Side-chain swaps in a minibinder for an LptA/OstA family protein

The target is an LptA/OstA family protein from Pedomonas.

Target sequence: MRWWLAAMTAMAVSGGTVLGAQAAQAQGISALKRHDTNATIDVNADRIEVRDRENLALFQGNVKVDQADMTLEANTVRVYYDRGQAESLVIQRIDANGNVRLTSPSERAVGNYGIYDVRQRQITLVGNVRLTKGDSTLNGDRLQVNLESGVMRLDGAPAVAGQSSSRVTGRFVVPPRDDQTNSQ

Starting binder sequence: SEEEERERRRRLLELMEEFQERIRQLGDEEAEEEFNIFLRAYRSYMERVEDDDDEDDDYFDDDDEFEFFRNIFQDYAEKYGDLGDFDDFLRFLQ

A model of the two together, with the target as the first chain:
């Protein structure tokens, strides 16, 4: 149960064994670490239902949530809010259900479900998770992103009754070395 | 407390499993498949939380996931309807 980018880089301080992975991890982390979790959150959808007694706005149909450079898309999104000063709305968490896609300038992630805890500055994707940066891809069952540190953790699915476990898999594109590959 | 959280997770699982049987009785295969995927995700979450003793978890907080599953289950209970028994059970979880 190890982070493929940040954790492997931190755990691999044993001296150069994962240089190619470290480069990919550095590229994947930088955009998320710089995310402005205080930026305005804009939501677009086909339909909204406001349940003000529950402090909930339910968005349905091709939902798109934008905050700074980060976009979250899903079939259905629940936005939980509180009242701030002067009756302003303070978004606390965003729950996404169905065909979830998270996009930032440097990477994309998909899954079945998503949670953006705005107060804790944490994103979780669950179910058939795939993380893509450039030509590199990781697959798992659960992705957690700490937006303050930029650390990511991707887990496989544990074994449960009637269901076998699954493991994290990854594909990294190794750039060619000019001295080795272009000798003539 | 940890014991109260553990009990809430188990009670929610019991409600989901009972709901699974009722949704199967509706005969809507897409709804049943969708809920089965959701229930599998919840079981995976429970397995992770019960096996994890918070070693090396300085960067992440897992408490958000229980609320997520409870809230989405409430959506299923409301969408498929007139299954009145679950309204009483959902109030009990609060």
């Amino acid at each position: 149960m190890r982070w493929w980018l940040a954790a492997m880089t931190a755990m691999a301080v044993s001296g150069g064994t994962v240089l190619g992975a470290q480069a990919a991890q550095a590229q994947g982390i930088s955009a998320l670490k710089r995310h402005d979790t205080n930026a305005t959150i804009d939501v677009n959808a086909d339909r909204i239902e406001v349940r003000d007694r529950e402090n909930l706005a339910l968005f349905q149909g091709n939902v798109k949530v934008d905050q700074a450079d980060m976009t979250l898309e899903a079939n259905t999104v629940r936005v939980y809010y509180d009242r701030g000063q002067a009756e302003s709305l303070v978004i606390q968490r965003i729950d996404a259900n169905g065909n979830v896609r998270l996009t930032s300038p440097s990477e994309r992630a998909v899954g079945n479900y998503g949670i953006y805890d705005v107060r804790q500055r944490q994103i979780t994707l669950v179910g058939n998770v795939r993380l893509t940066k450039g030509d590199s891809t990781l697959n798992g069952d659960r992705l957690q992103v700490n937006l303050e540190s930029g650390v990511m953790r991707l887990d496989g699915a544990p074994a449960v009754a009637g269901q076998s476990s699954s493991r994290v898999t990854g594909r990294f594109v190794v750039p060619p070395r000019d001295d080795q590959t272009n000798s003539q | 407390s940890e014991e109260e959280e553990r009990e809430r997770r188990r009670r929610l699982l019991e409600l989901m499993e009972e709901f699974q049987e009722r949704i199967r009785q509706l005969g809507d295969e897409e709804a049943e498949e969708e809920f089965n995927i959701f229930l599998r995700a919840y079981r995976s979450y429970m397995e992770r939380v019960e096996d994890d003793d918070d070693e090396d978890d300085d960067y992440f907080d897992d408490d958000d996931e229980f609320e997520f599953f409870r809230n989405i289950f409430q959506d299923y209970a409301e969408k498929y309807g007139d299954l009145g028994d679950f309204d009483d059970f959902l109030r009990f979880l609060q």

Every structure and effect described here comes from a computer prediction of the interface, and none has been measured.

We begin with D61->E, in a binder loop, which is expected to hurt badly. The aspartate hydrogen-bonds to the target's Q120 and, through its backbone, to Q122. Glutamate keeps the charge but is one carbon longer, and it only grazes Q120. Binder Y59 also loses its backbone hydrogen bond to target N146, so the extra length may unsettle the loop.

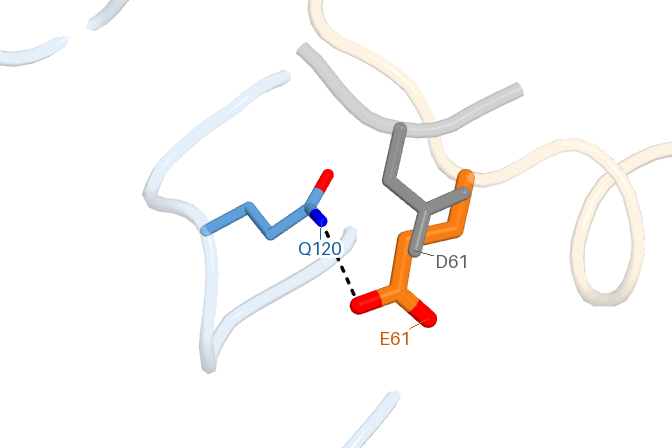
D61->E near target Q120, with the old binder laid onto the new pose; in close-ups the old side chain is gray, the new one orange and target residues blue. These views use one predicted model apiece and draw its polar contacts as dashes; the text counts only contacts that most of the models share.

Next door, F60->Y is strongly disfavored by the calculation. In the parent sequence, our best design so far, this phenylalanine lies against the target's Q122, Q144, V145, N146, V151, M152 and R153, all on strands. Tyrosine adds just a hydroxyl, yet the variant cannot be placed reliably on the target. We have no new contacts to read, though the site may lack room for a polar tip.

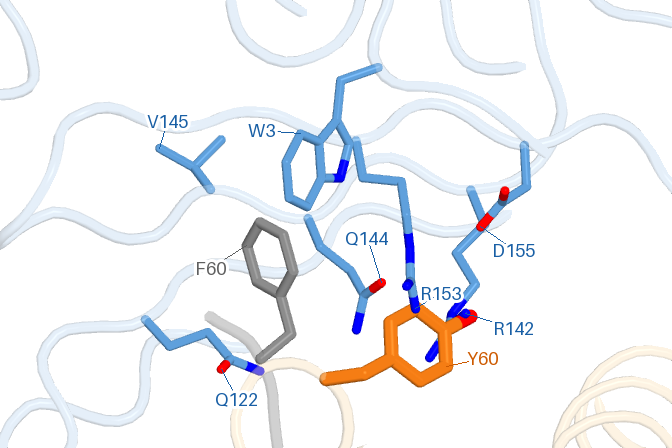
F60->Y laid onto the earlier design's pose, among target residues including Q122, Q144, V145 and R153.

F60->R is predicted to destabilize the complex severely, and again no trustworthy arrangement emerges. Arginine replaces a flat, nonpolar ring with a flexible, charged chain. Plausibly it fills the site poorly and is repelled by the target's R153.

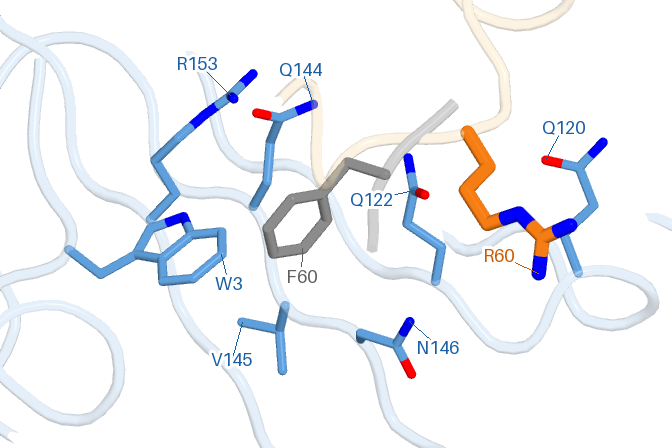
F60->R laid onto the earlier design's pose, with target residues including Q122, Q144, N146 and R153.

In the same loop, D57->E is expected to reduce affinity. The aspartate forms a salt bridge with the target's R153, whereas glutamate, despite its identical charge, finds no lasting partner. Binder Y59 also comes away from target S149 and V151, and binder F60 from M152, which suggests that the longer side chain disturbs its neighbors.

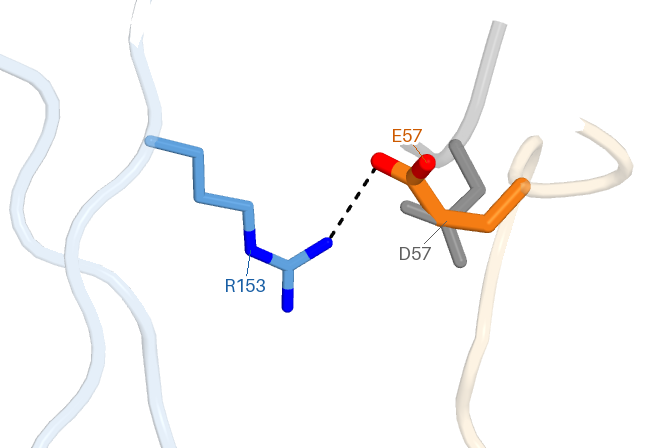
D57->E beside target R153.

Moving to the binder's second helix, R48->K is expected to hurt a great deal. Arginine makes a salt bridge with the target's D141, hydrogen-bonds to the backbone of G156, and rests against R142 and P158. Lysine gives up D141, G156 and P158, gains a hydrogen bond to Q144, and sits near the positive charges of both R142 and R153. Arginine's broad guanidinium group can engage several partners at once, and a single amine apparently cannot replace it.

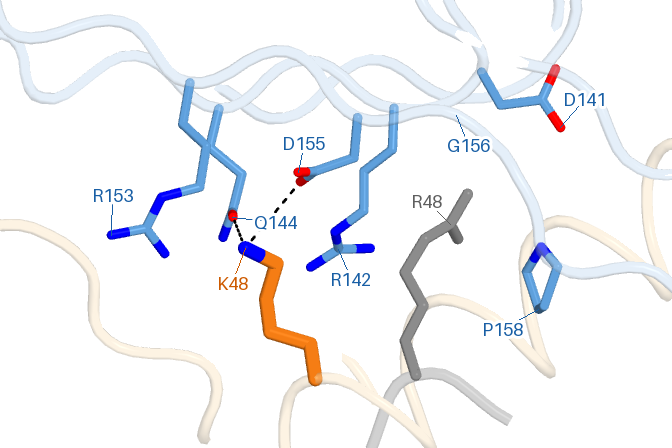
R48->K with target residues including D141, R142, Q144, R153 and G156.

Back in the loop, the calculation strongly disfavors F60->V. Valine is nonpolar but small, and the ring's broad contact shrinks to a brush with the target's R142 and Q144. Binder D57 and Y59 lose contacts too. Taken with tyrosine and arginine, this suggests the site needs both the size and the nonpolar character of phenylalanine.

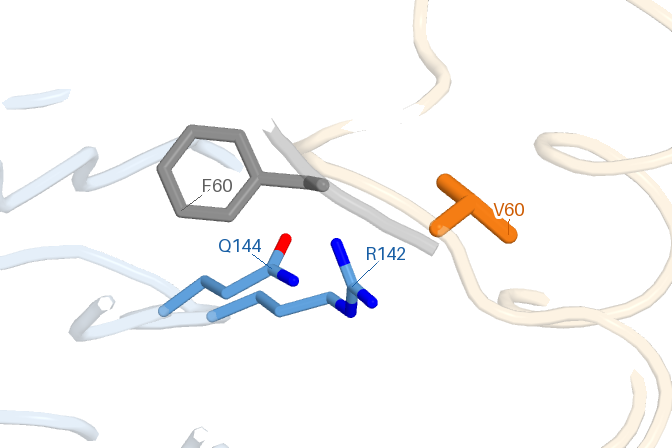
F60->V near target R142 and Q144, with the old binder laid onto the new pose.

E47->W, in the second helix, is predicted to reduce affinity sharply. The glutamate leans on P158 in a target loop, and tryptophan touches both P158 and V160. Meanwhile binder R48 loses P158, binder F60 loses target M152, and binder D64 loses its salt bridge to target R93. The bulky ring may win its local contact at the expense of the wider fit.

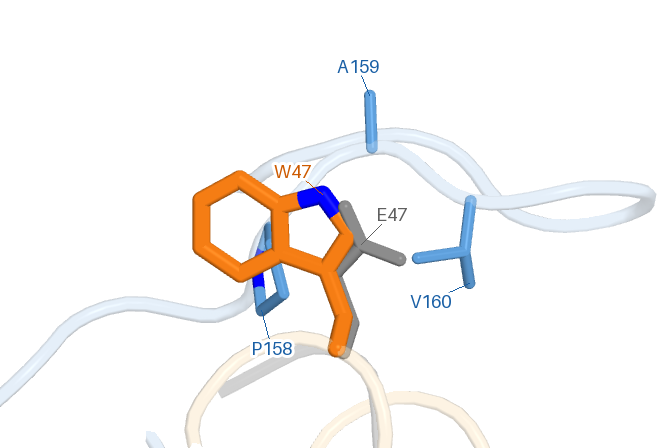
E47->W beside target P158, A159 and V160.

One helical turn away, R43->K is predicted to make little difference. Lysine keeps arginine's contact with the target's V160 and adds a hydrogen bond to the backbone of A161. The binder repositions, gaining some contacts while its R48 lets go of target D141 and G156. Gains and losses may cancel, and we keep the parent sequence.

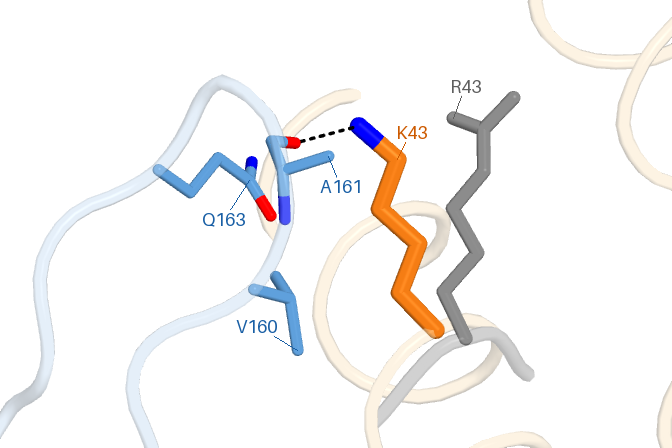
R43->K with target V160, A161 and Q163.

E47->N is expected to hurt. Shorter and uncharged, asparagine hardly reaches the target's P158 and V160. The binder settles differently, with its S44 leaving P158 and its R40 taking over target D141 from R48. Since both a larger and a smaller residue fare worse, glutamate's reach or charge may help seat this helix.

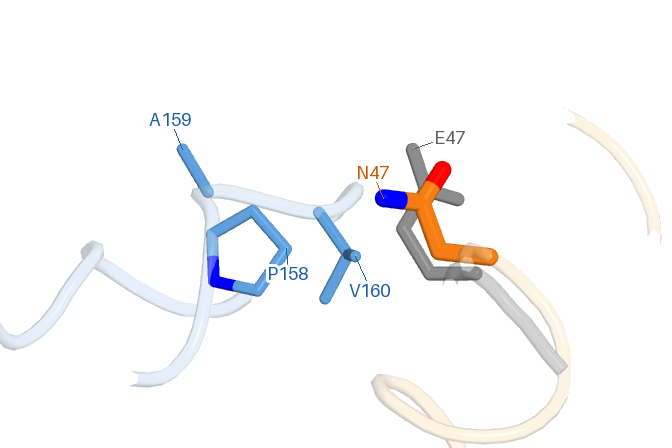
E47->N near target P158, A159 and V160.

R40->S, on the same helix, is heavily disfavored by the calculation. Arginine both hydrogen-bonds to the target's Q163 and lies against it, while serine keeps only the hydrogen bond. Farther off, binder D62 loses its salt bridge to target R142. The long side chain probably supplies useful surface, though that alone hardly explains so large an effect.

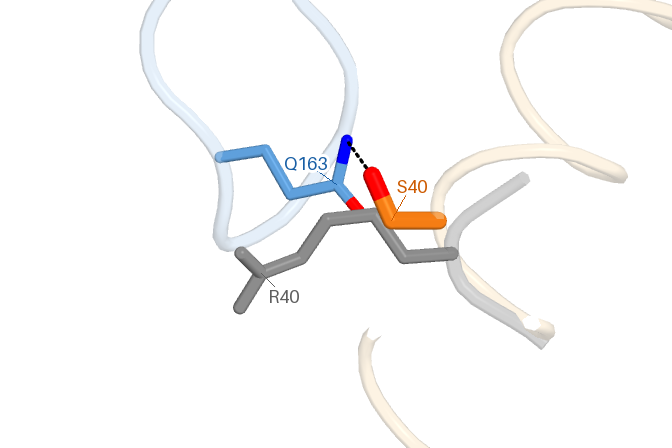
R40->S beside target Q163.

In the binder's third helix, E78->S is predicted to destabilize the complex greatly. Glutamate pairs with R51 on a target strand, and serine, short and neutral, makes no persistent contact. Binder R48 also loses its hold on target D141, G156 and P158. We might infer that this salt bridge helps keep the whole binder in register.

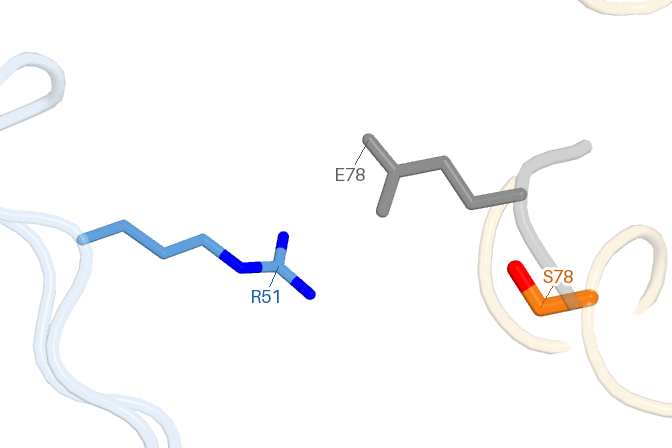
E78->S near target R51.

I37->T, in the second helix, is favored by the calculation. Isoleucine only skims the target's N112 and Y113, and so does the smaller, more polar threonine. The one change in contacts is that binder D62 loses its salt bridge to target R142, so the contacts do not explain the gain. A polar group may simply suit this loosely covered position. The variant becomes the parent sequence.

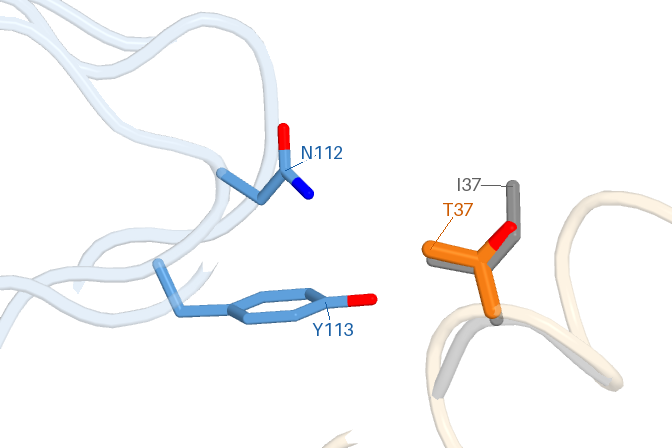
I37->T beside target N112 and Y113.

With T37 in place, F38->Y is expected to reduce affinity. Phenylalanine lies against the target's Y113 and hydrogen-bonds to it through the backbone. Tyrosine instead touches and hydrogen-bonds to target N97, while binder R40 and R43 lose their packing against target Q163 and V160. The hydroxyl seems to draw the ring away from a better partner.

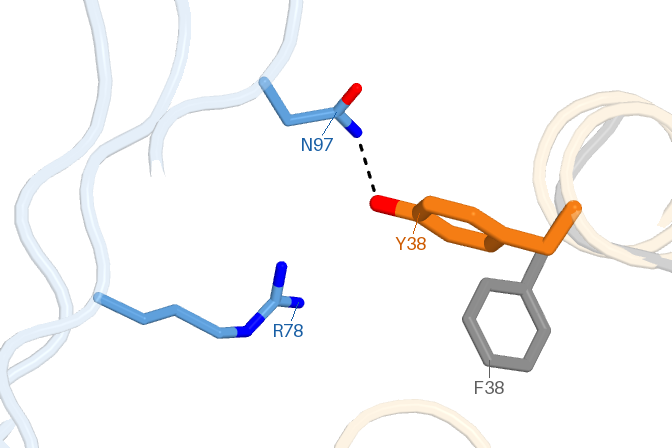
F38->Y near target R78 and N97, with the old binder laid onto the new pose.

The calculation disfavors E65->M, in the third helix. Glutamate forms a salt bridge with the target's R142, whereas methionine makes only glancing contact with I115, T124 and V126. Binder Y59 and F60 lose some packing as well. Such light nonpolar contact apparently does not repay the loss of the charge pair.

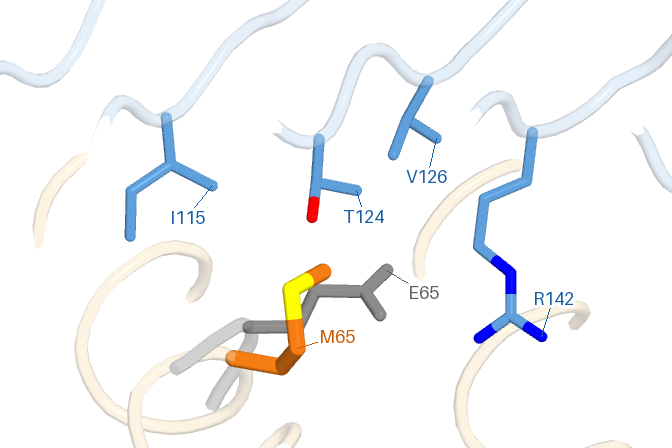
E65->M with target I115, T124, V126 and R142.

Farther along that helix, I72->V is expected to enhance affinity. Isoleucine presses against the target's N97, and valine, one carbon smaller, scarcely meets it. Trimming a nonpolar group beside a polar amide may relieve crowding, but no new contact accounts for the gain. We carry V72 forward with T37 in the parent sequence.

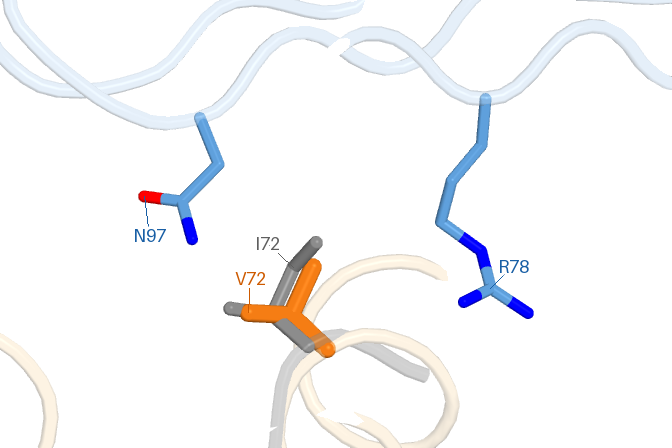
I72->V near target R78 and N97.

D57->N is predicted to leave affinity essentially unchanged, and is not kept. Asparagine has aspartate's size without its charge, and the salt bridge to the target's R153 disappears while the other contacts hold. Glutamate, tried on an earlier parent sequence, lost the same bridge but also loosened the neighboring residues. Length therefore seems to matter more here than charge.

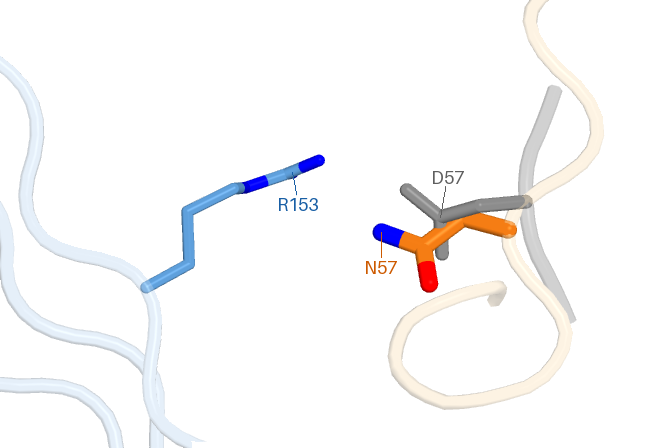
D57->N beside target R153.

Y76->I, in the third helix, is predicted to destabilize the complex. Tyrosine makes only marginal contact with the target's N97, and isoleucine has no regular partner. Binder D64 loses its packing against target I115, and binder N71 against Y80. The effect may be indirect, perhaps through the ring's support of the binder's own fold.

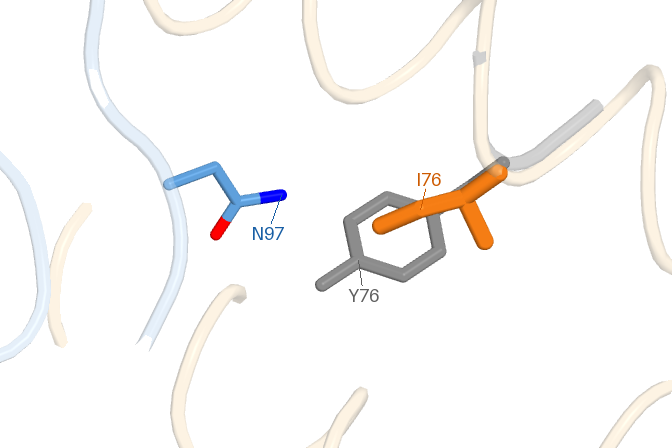
Y76->I near target N97.

D53->Q, in the binder loop, comes out about neutral in the calculation. Neither aspartate nor glutamine keeps contact with the target, which may be why removing the charge matters so little. The parent sequence stands.

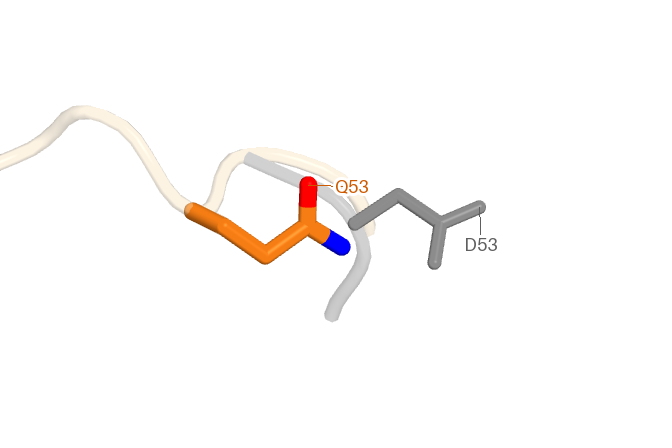
D53->Q with the old binder laid onto the new pose and no target residue close enough to draw.

The best design overall carries I37->T and I72->V. It is strongly favored over the starting design by the calculation, and its interface is predicted with confidence.

Final binder sequence: SEEEERERRRRLLELMEEFQERIRQLGDEEAEEEFNTFLRAYRSYMERVEDDDDEDDDYFDDDDEFEFFRNVFQDYAEKYGDLGDFDDFLRFLQ

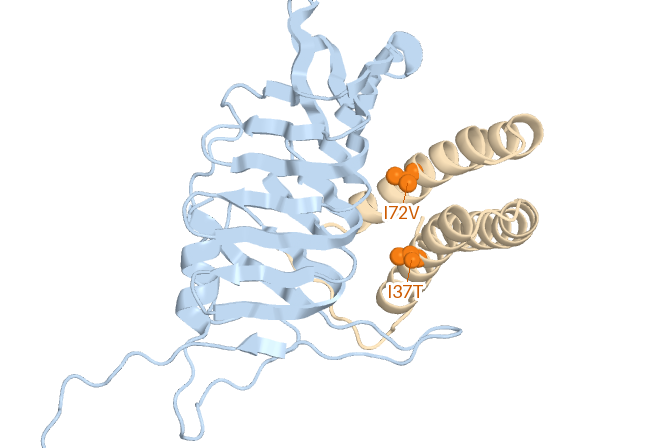
The whole final complex, with the target pale blue, the binder pale orange and the side chains that differ from the start as orange spheres.

So what does this target want? The predictions favor phenylalanine at binder position 60, against the target's strands around Q144 and V151, and another at 38, against target Y113. They favor arginine at binder position 48, reaching target D141 and G156, and at 40, alongside target Q163. Glutamates are preferred at binder positions 65 and 78, opposite target R142 and R51, and at 47, beside target P158. The binder loop does best with short side chains, aspartate at 61 and aspartate or asparagine at 57. Binder Y59, D64, F68, N71 and D75 also carry the modelled interface, though no swap tests them.

The predictions argue against adding a hydroxyl to F38 or F60, lengthening the loop aspartates at 57 and 61, putting bulk at 47, or removing the acids at 65 and 78. Preserving charge is no guarantee, as lysine is tolerated at binder position 43 but not at 48, and even the lightly touching Y76 is better than isoleucine. The predicted gains come from slightly smaller side chains at binder positions 37 and 72, where contact is light, with the main anchors left in place.